# Shaping a nanobody against PrtN

Our target is PrtN, a pyocin activator protein from Pseudomonadota. The site combines its N-terminal stretch with a helical patch further along the chain.

Target sequence: MNTAFLLMAQYGGAAVIPIDAVCRDYFWHLSPDKLVRKISAGEIALPLVRMEASYKCAKGVHLVDLARWIDERAEAARKECRQLTGRKPESA

Starting nanobody: QVQLVESGGGLVQAGGSLRLSCAASGRTVSDFDTGWFRQAPGKEREFVAAIDRSDGSTYYADSVKGRFTISRDNAKNTVYLQMNSLKPEDTAVYYCAALYEGTDSYGRPAYLFYWGQGTQVTVSS

Co-folded model of the target and the binder:
Amino acid sequence: MNTAFLLMAQYGGAAVIPIDAVCRDYFWHLSPDKLVRKISAGEIALPLVRMEASYKCAKGVHLVDLARWIDERAEAARKECRQLTGRKPESA
Amino acid sequence: QVQLVESGGGLVQAGGSLRLSCAASGRTVSDFDTGWFRQAPGKEREFVAAIDRSDGSTYYADSVKGRFTISRDNAKNTVYLQMNSLKPEDTAVYYCAALYEGTDSYGRPAYLFYWGQGTQVTVSS
Repeated sequence: MNTAFLLMAQYGGAAVIPIDAVCRDYFWHLSPDKLVRKISAGEIALPLVRMEASYKCAKGVHLVDLARWIDERAEAARKECRQLTGRKPESA
Repeated sequence: QVQLVESGGGLVQAGGSLRLSCAASGRTVSDFDTGWFRQAPGKEREFVAAIDRSDGSTYYADSVKGRFTISRDNAKNTVYLQMNSLKPEDTAVYYCAALYEGTDSYGRPAYLFYWGQGTQVTVSS
């Protein structure tokens, strides 16, 4: 199943996922403020979408960009797993 | 140029069945991950069911598992949602959605999303 479709399923088809939800689900070691700071500093290569809301801090991540991020992290993990154990992926 | 047209909605009594159809045009339905979403008035749109383009694996929301079945008919270029044992809480507008993975101008994966206009399902008690 394509990662972008799974994210559609997770987030009800939303095109932009609020930064709090991204942080809760994929960056549970950070606060949302720390996540925004790391993105802004270039430490996390995940484009930050600034909502046009006139209120101070509506921020999010476009579903496509999150899907690409996940796939890149997953491929890096598969590469590391192959180097450590041959071709057998990590068990559940 | 891809279009998705849902049909098969209507009014049905609780415990009844309906089959929704999502007819695709412009591309072969086997080129897409395809799924169903629904939105009740005043609620956020939620996932219902999906079918994987490559191996045909199916996925269901917990609320519909065991009652709904998604399927694909490549000859008719159509994805179906068989809805059995319908409940009043299944009342919603049902949307077909499809995802095509293409390539952008830089040679990287690009995702194209397609949505139908929706079909109303109303389940009376």

Every structure and every shift in binding here is a computed prediction, unchecked by measurement. Numbering runs sequentially along each chain, without an antibody scheme.

At the start, the nanobody's loops and framework cover the target's Met1 and Asn2, helical Ala4, Phe5, Met8 and Ala9, and loop residues Gly12 and Gly13. CDR3 also reaches Leu63, Val64, Arg68 and Asp71. Each round mutates the parent sequence, our best nanobody so far.

## Round 1: Y59D/F113L

If you make Y59D/F113L, predicted binding goes down sharply. In the parent, CDR2's Tyr59 rests on the target's Met1, and CDR3's Phe113 covers Ala4, Met8, Leu63 and Val64. The variant cannot be placed reliably. Aspartate seems a poor partner for methionine, but either mutation could be responsible.

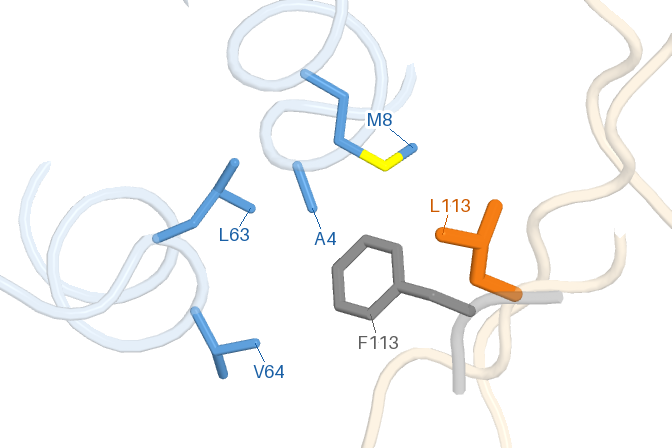
F113L beside the target's Ala4, Met8, Leu63 and Val64, with the old side chain gray, the new orange and target residues blue. These views use one predicted model apiece and draw its polar contacts as dashes; the description keeps to bonds found in a majority of the models.

## Round 2: G35R/L99R

Our note on G35R/L99R reads: probably a much worse binder. CDR1's Gly35 grazes the target's Phe5, while CDR3's Leu99 lies against Asn2, Ala4 and Phe5. No dependable complex emerges, perhaps because long, charged arginines crowd this largely nonpolar spot.

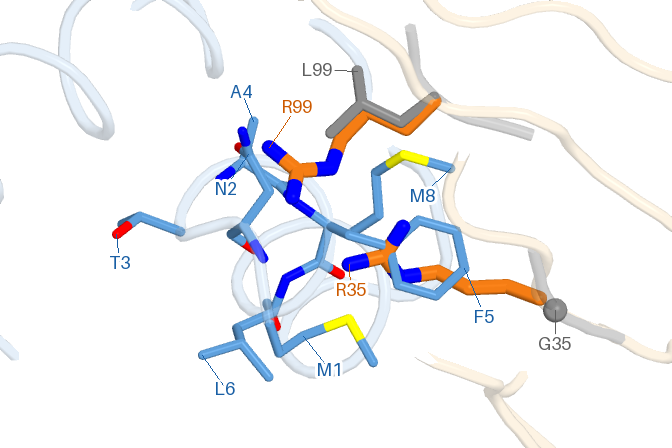
G35R/L99R overlaid on the parent's pose, near target Asn2, Ala4 and Phe5.

## Round 3: D33Y

In the presence of D33Y, predicted binding appears diminished. CDR1's Asp33 touches the target's Met1 and Phe5 and hydrogen-bonds to the Asn2 backbone. Tyrosine leaves the pose uncertain; its ring probably cannot reproduce that short polar link.

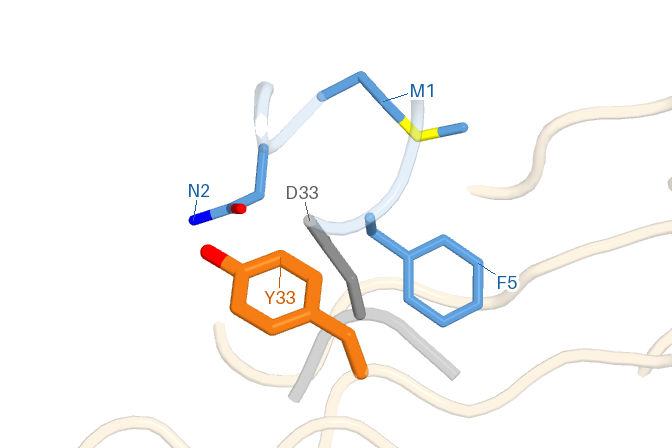
D33Y with target Met1, Asn2 and Phe5.

## Round 4: T34F/F113L

Carrying T34F/F113L, the binder is predicted to be impaired relative to the parent. CDR1's Thr34 only brushes the target's Phe5, whereas Phe113 spans the patch around Met8. The new arrangement is unclear, and because F113L again has company, we cannot assign blame.

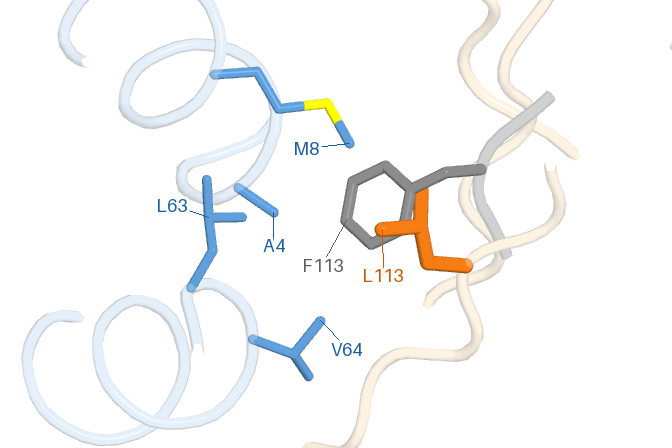
F113L with target Ala4, Met8, Leu63 and Val64.

## Round 5: V29I

The binder with V29I should bind about as avidly as the parent. Neither side chain at this CDR1 position makes lasting contact with the target, so the extra carbon presumably goes unnoticed. We keep the parent.

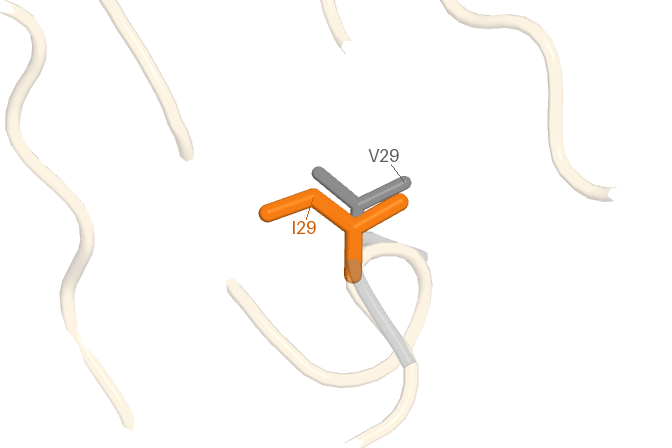
V29I, with no target residue near enough to draw.

## Round 6: D33T/A97F

With D33T/A97F introduced, predicted affinity falls. Ala97, at the base of CDR3, skims the target's Phe5 and Met8. We get no trustworthy pose: phenylalanine may lack room there, or threonine may miss Asp33's bond to the Asn2 backbone.

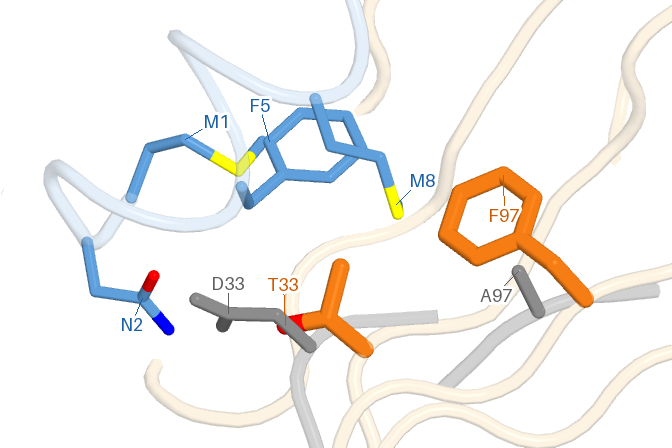
D33T/A97F with target Met1, Asn2, Phe5 and Met8.

## Round 7: T34V/D52E

If you make T34V/D52E, modelled binding goes down. Thr34 is marginal to the interface, but CDR2's Asp52 both touches the target's Met1 and hydrogen-bonds to its backbone. The variant's placement is unresolved, and this pair alone cannot tell us which mutation matters.

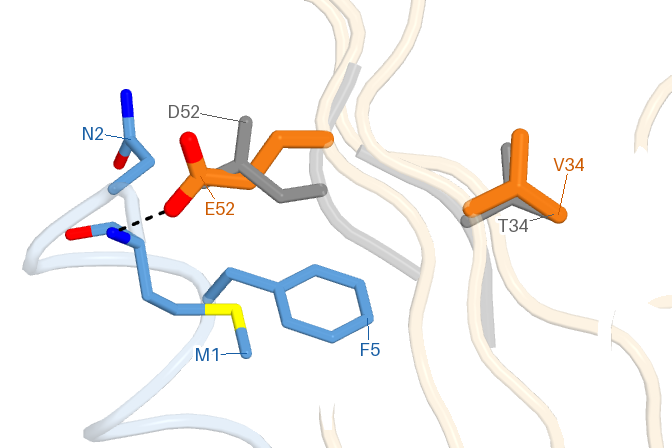
T34V/D52E with target Met1, Asn2 and Phe5.

## Round 8: D33K/E101T

We annotate D33K/E101T as probably a far worse binder. Asp33 and CDR3's Glu101 both hydrogen-bond to the target's Asn2. No convincing pose remains, plausibly because reversing one charge and removing the other disrupts the polar grip there.

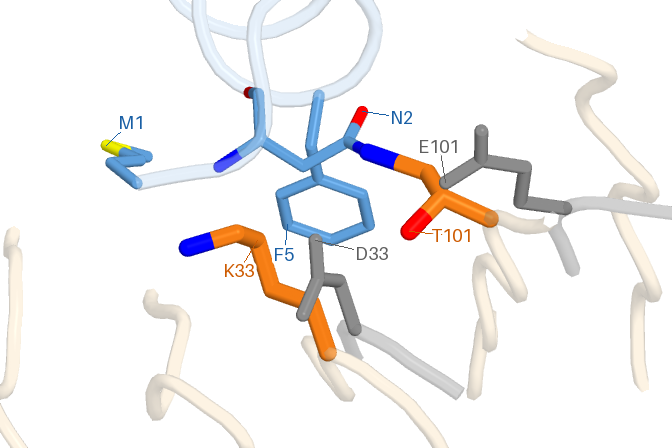
D33K/E101T with target Met1, Asn2 and Phe5.

## Round 9: I51K/R108I

In the presence of I51K/R108I, computed binding appears weaker. CDR3's Arg108 sits near the target's Arg68, so removing its charge might relieve repulsion. Yet the complex becomes uncertain. CDR2's Ile51 hardly meets the target's Met1, so contacts explain little; lysine might disturb the nanobody's own packing.

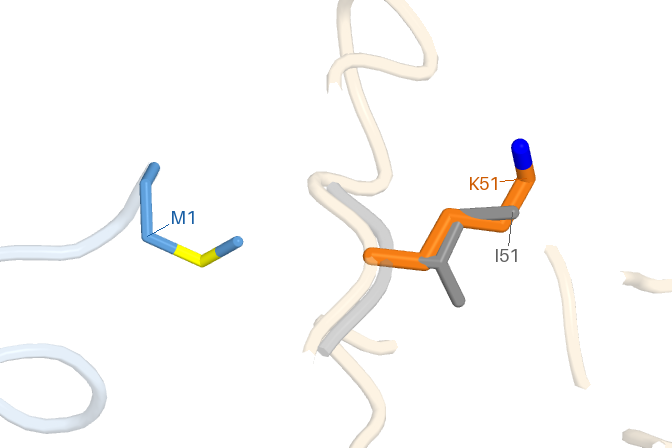
I51K overlaid on the parent's pose, near target Met1.

## Round 10: D52E

Carrying D52E alone, the binder is predicted to bind less well than the parent, and its pose is again unreliable. Glutamate keeps the charge but adds a carbon, which suggests that the bond to the target's Met1 backbone depends on aspartate's shorter reach.

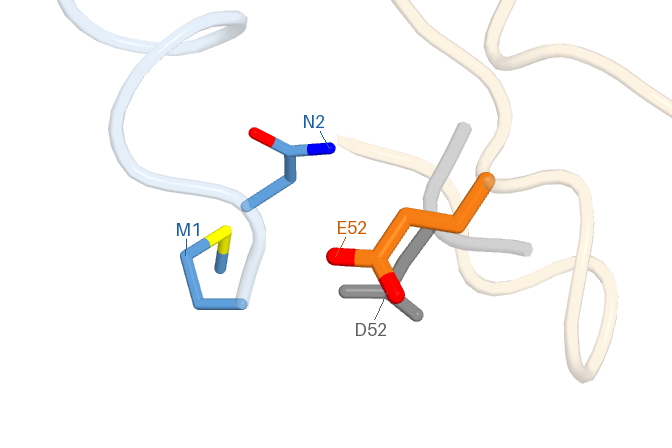
D52E with target Met1 and Asn2.

## Round 11: A50R

The binder with A50R should bind far less avidly than the parent. CDR2's Ala50 sits directly against the target's Phe5. Arginine yields no credible complex, probably because a space suited to a methyl group cannot hold a long, charged chain.

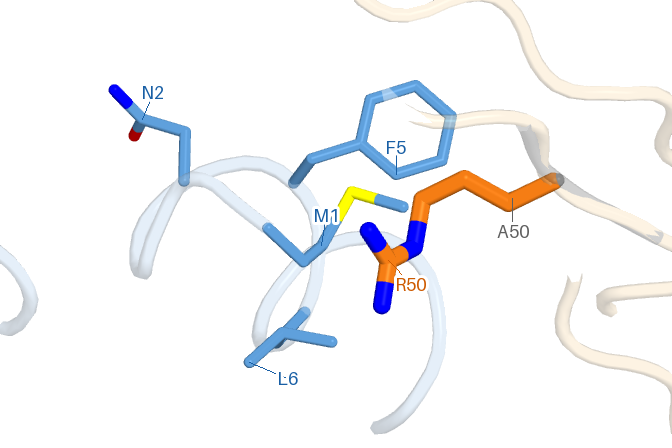
A50R overlaid on the parent's pose, near target Met1, Asn2, Phe5 and Leu6.

## Round 12: T34L/L99V

With T34L/L99V introduced, predicted affinity holds roughly steady. Leu34 grazes the target's Phe5 as threonine does. Val99 keeps Phe5 but trades Asn2 and Ala4 for Met8. Glu101 loses its hydrogen bond to Asn2, while Asp33 gains one. These exchanges may cancel out, and the parent stays.

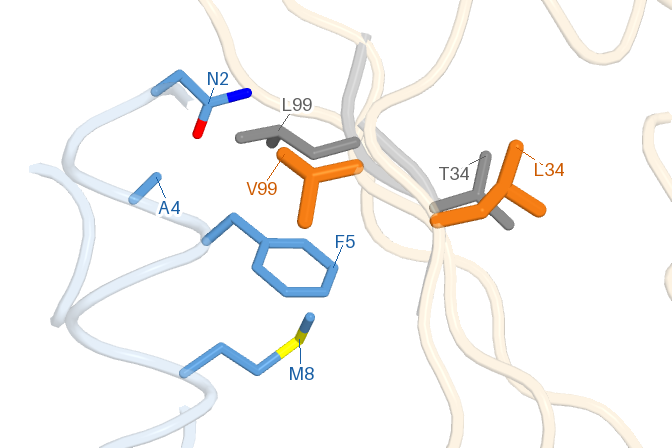
T34L/L99V with target Asn2, Ala4, Phe5 and Met8.

## Round 13: A50V/F113W

If you make A50V/F113W, predicted binding drops steeply. Both mutations enlarge side chains already touching the target, Ala50 at Phe5 and Phe113 around Met8 and Leu63. With no settled pose to inspect, we can only suspect crowding at either place.

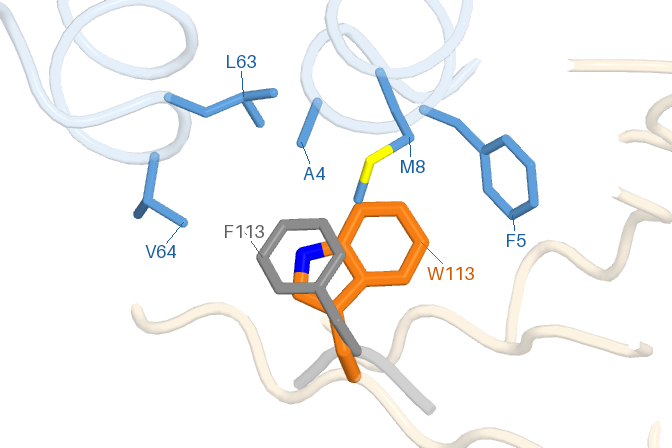
F113W with target Ala4, Phe5, Met8, Leu63 and Val64.

## Round 14: Y59F/Y111I

Our note on Y59F/Y111I reads: probably a better binder. Phe59 keeps the contact with the target's Met1, so the hydroxyl seems dispensable. In CDR3, Ile111 retains Val64 but gives up tyrosine's contacts with Asn2 and Ala4 and its hydrogen bond to Asp71. The backbone of the binder's Pro109 also loses its bond to Arg68.

Those losses do not explain the gain, and neither mutation is tested alone. Both enter the parent sequence.

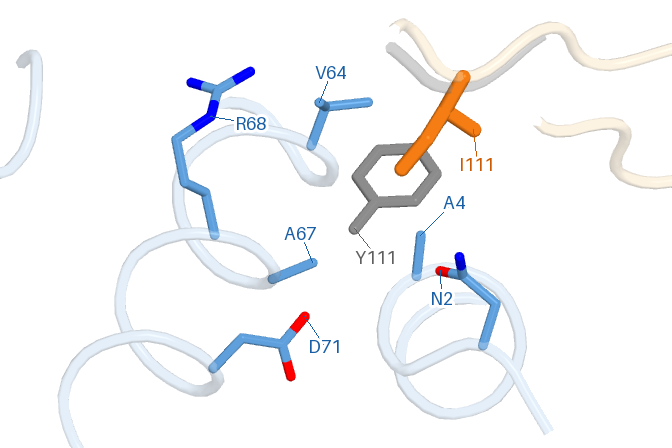
Y111I with target Asn2, Ala4, Val64, Arg68 and Asp71.

## Round 15: G35V/F113W

In the presence of G35V/F113W, predicted binding appears greatly diminished. In the new parent, Gly35 borders the target's Phe5, and Phe113 covers Met8, Leu63 and Val64. The variant finds no clear placement. Added bulk is again a plausible cause, at either position.

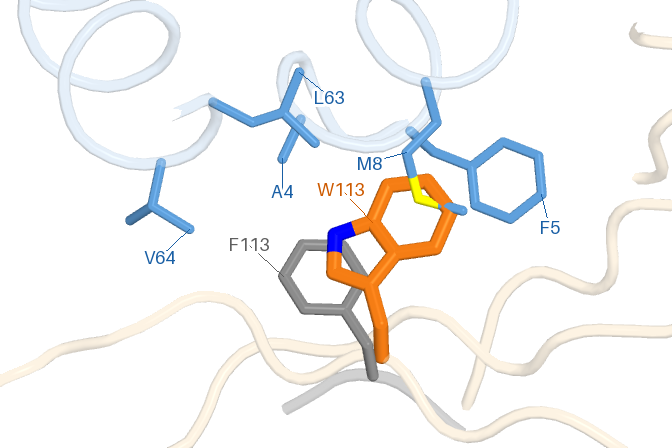
F113W overlaid on the parent's pose, near target Met8, Leu63 and Val64.

## Round 16: L99W/F113L

Carrying L99W/F113L, the binder is predicted to be severely impaired against the parent. Leu99 nestles against the target's Asn2, Ala4 and Phe5, where tryptophan may be too large. The pose is doubtful, though, and leucine replacing the ring beside Met8 could also contribute.

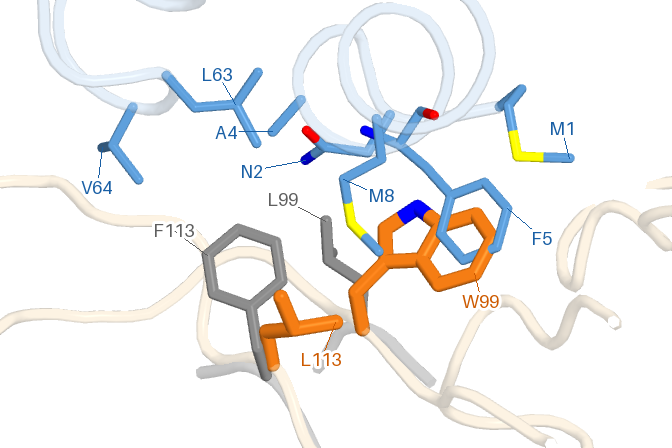
L99W/F113L overlaid on the parent's pose, near target Asn2, Ala4, Phe5, Met8, Leu63 and Val64.

## Round 17: A110P/L112F

The binder with A110P/L112F should bind more avidly than the parent. Neither original CDR3 residue touches the target consistently. Now Pro110 brushes the target's Arg68, while Phe112 makes no lasting contact. Pro109 regains its backbone bond to Arg68, although Arg108 also returns near that like charge.

Proline may stiffen the loop in a useful shape, but we cannot separate the mutations. Both are carried forward.

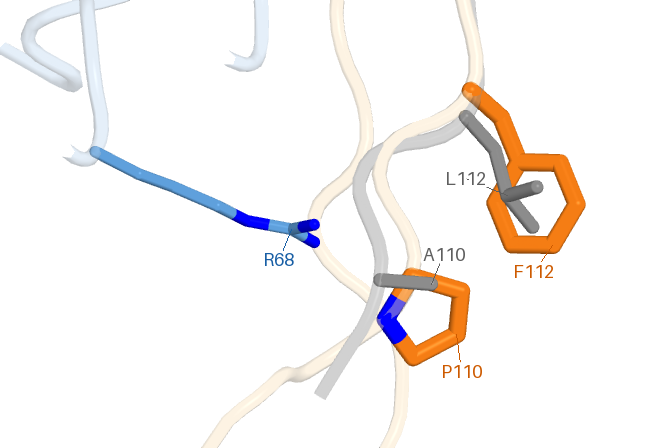
A110P/L112F with target Arg68.

## Round 18: D33N/A98L

With D33N/A98L introduced, predicted affinity falls sharply, and the pose becomes unreliable. Asparagine preserves Asp33's size but removes its charge beside the target's Asn2 backbone. Leucine enlarges CDR3's Ala98, which just reaches Phe5. Either a weakened polar link or crowding could account for this.

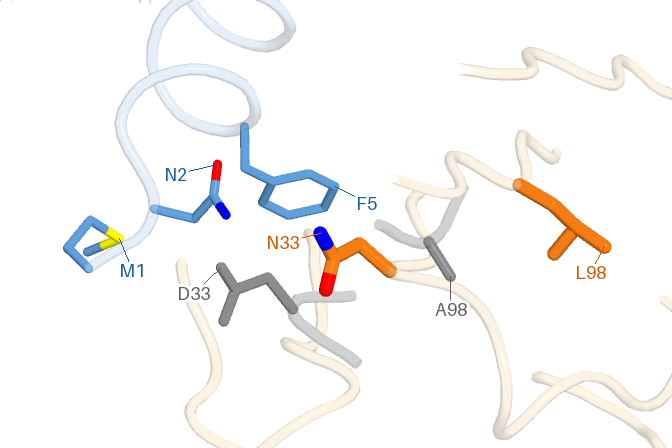
D33N/A98L with target Met1, Asn2 and Phe5.

## Round 19: F113I

If you make F113I, predicted binding goes up. Ile113 keeps the target's Met8 but releases Leu63 and Val64, so extra contact is not the explanation. Its branching close to the backbone may suit the loop. Variants with leucine here fare worse in the predictions, but always carry another mutation, so that comparison stays open. We keep F113I.

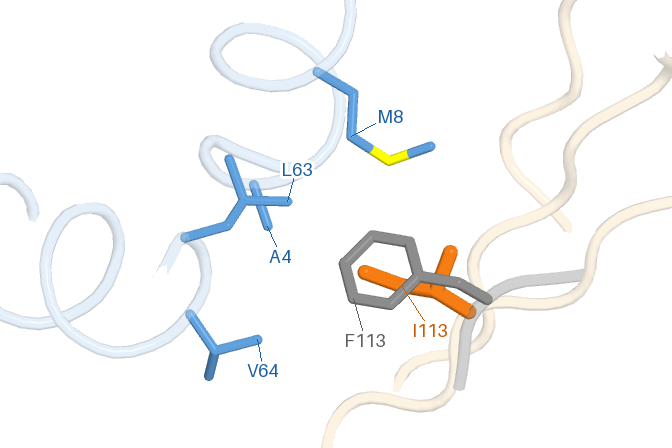
F113I with target Ala4, Met8, Leu63 and Val64.

## What this target wants

Our best design carries Y59F/A110P/Y111I/L112F/F113I. It is predicted to bind far better than the starting nanobody, with moderate confidence in the modelled interface.

Final sequence: QVQLVESGGGLVQAGGSLRLSCAASGRTVSDFDTGWFRQAPGKEREFVAAIDRSDGSTFYADSVKGRFTISRDNAKNTVYLQMNSLKPEDTAVYYCAALYEGTDSYGRPPIFIYWGQGTQVTVSS

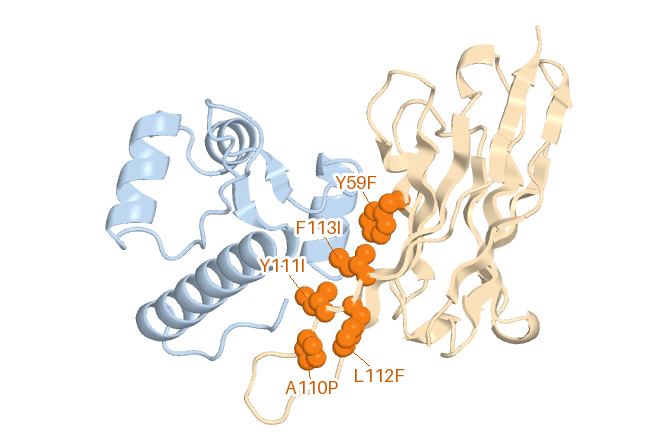
The final complex, with the target pale blue, the binder pale orange and the mutated side chains as orange spheres.

The predictions favor short acidic side chains at binder positions 33 and 52, bonding to the backbone of the target's Asn2 and Met1. They favor a nonpolar cover around them: Phe59 on Met1, and little Ala50 and medium-sized Leu99 on Phe5. The framework, never mutated here, completes the interface, with Phe37, Phe47 and Trp115 over the target's stretch from Met8 to Gly13, and Arg45 bonding to the Gly12 and Gly13 backbone.

In CDR3, the predictions favor compact, branched side chains, Ile111 on the target's Val64 and Ile113 on Met8, along with the Pro110 and Phe112 pair, which accompanies Pro109's backbone bond to Arg68.

They most clearly disfavor tyrosine at binder position 33, glutamate at 52 and arginine at 50. Paired mutations also caution against enlarging positions 35, 97 and 98, putting arginine or tryptophan at 99, or putting tryptophan at 113. Above all, the models favor keeping the polar anchors and leaving room for the target's Phe5.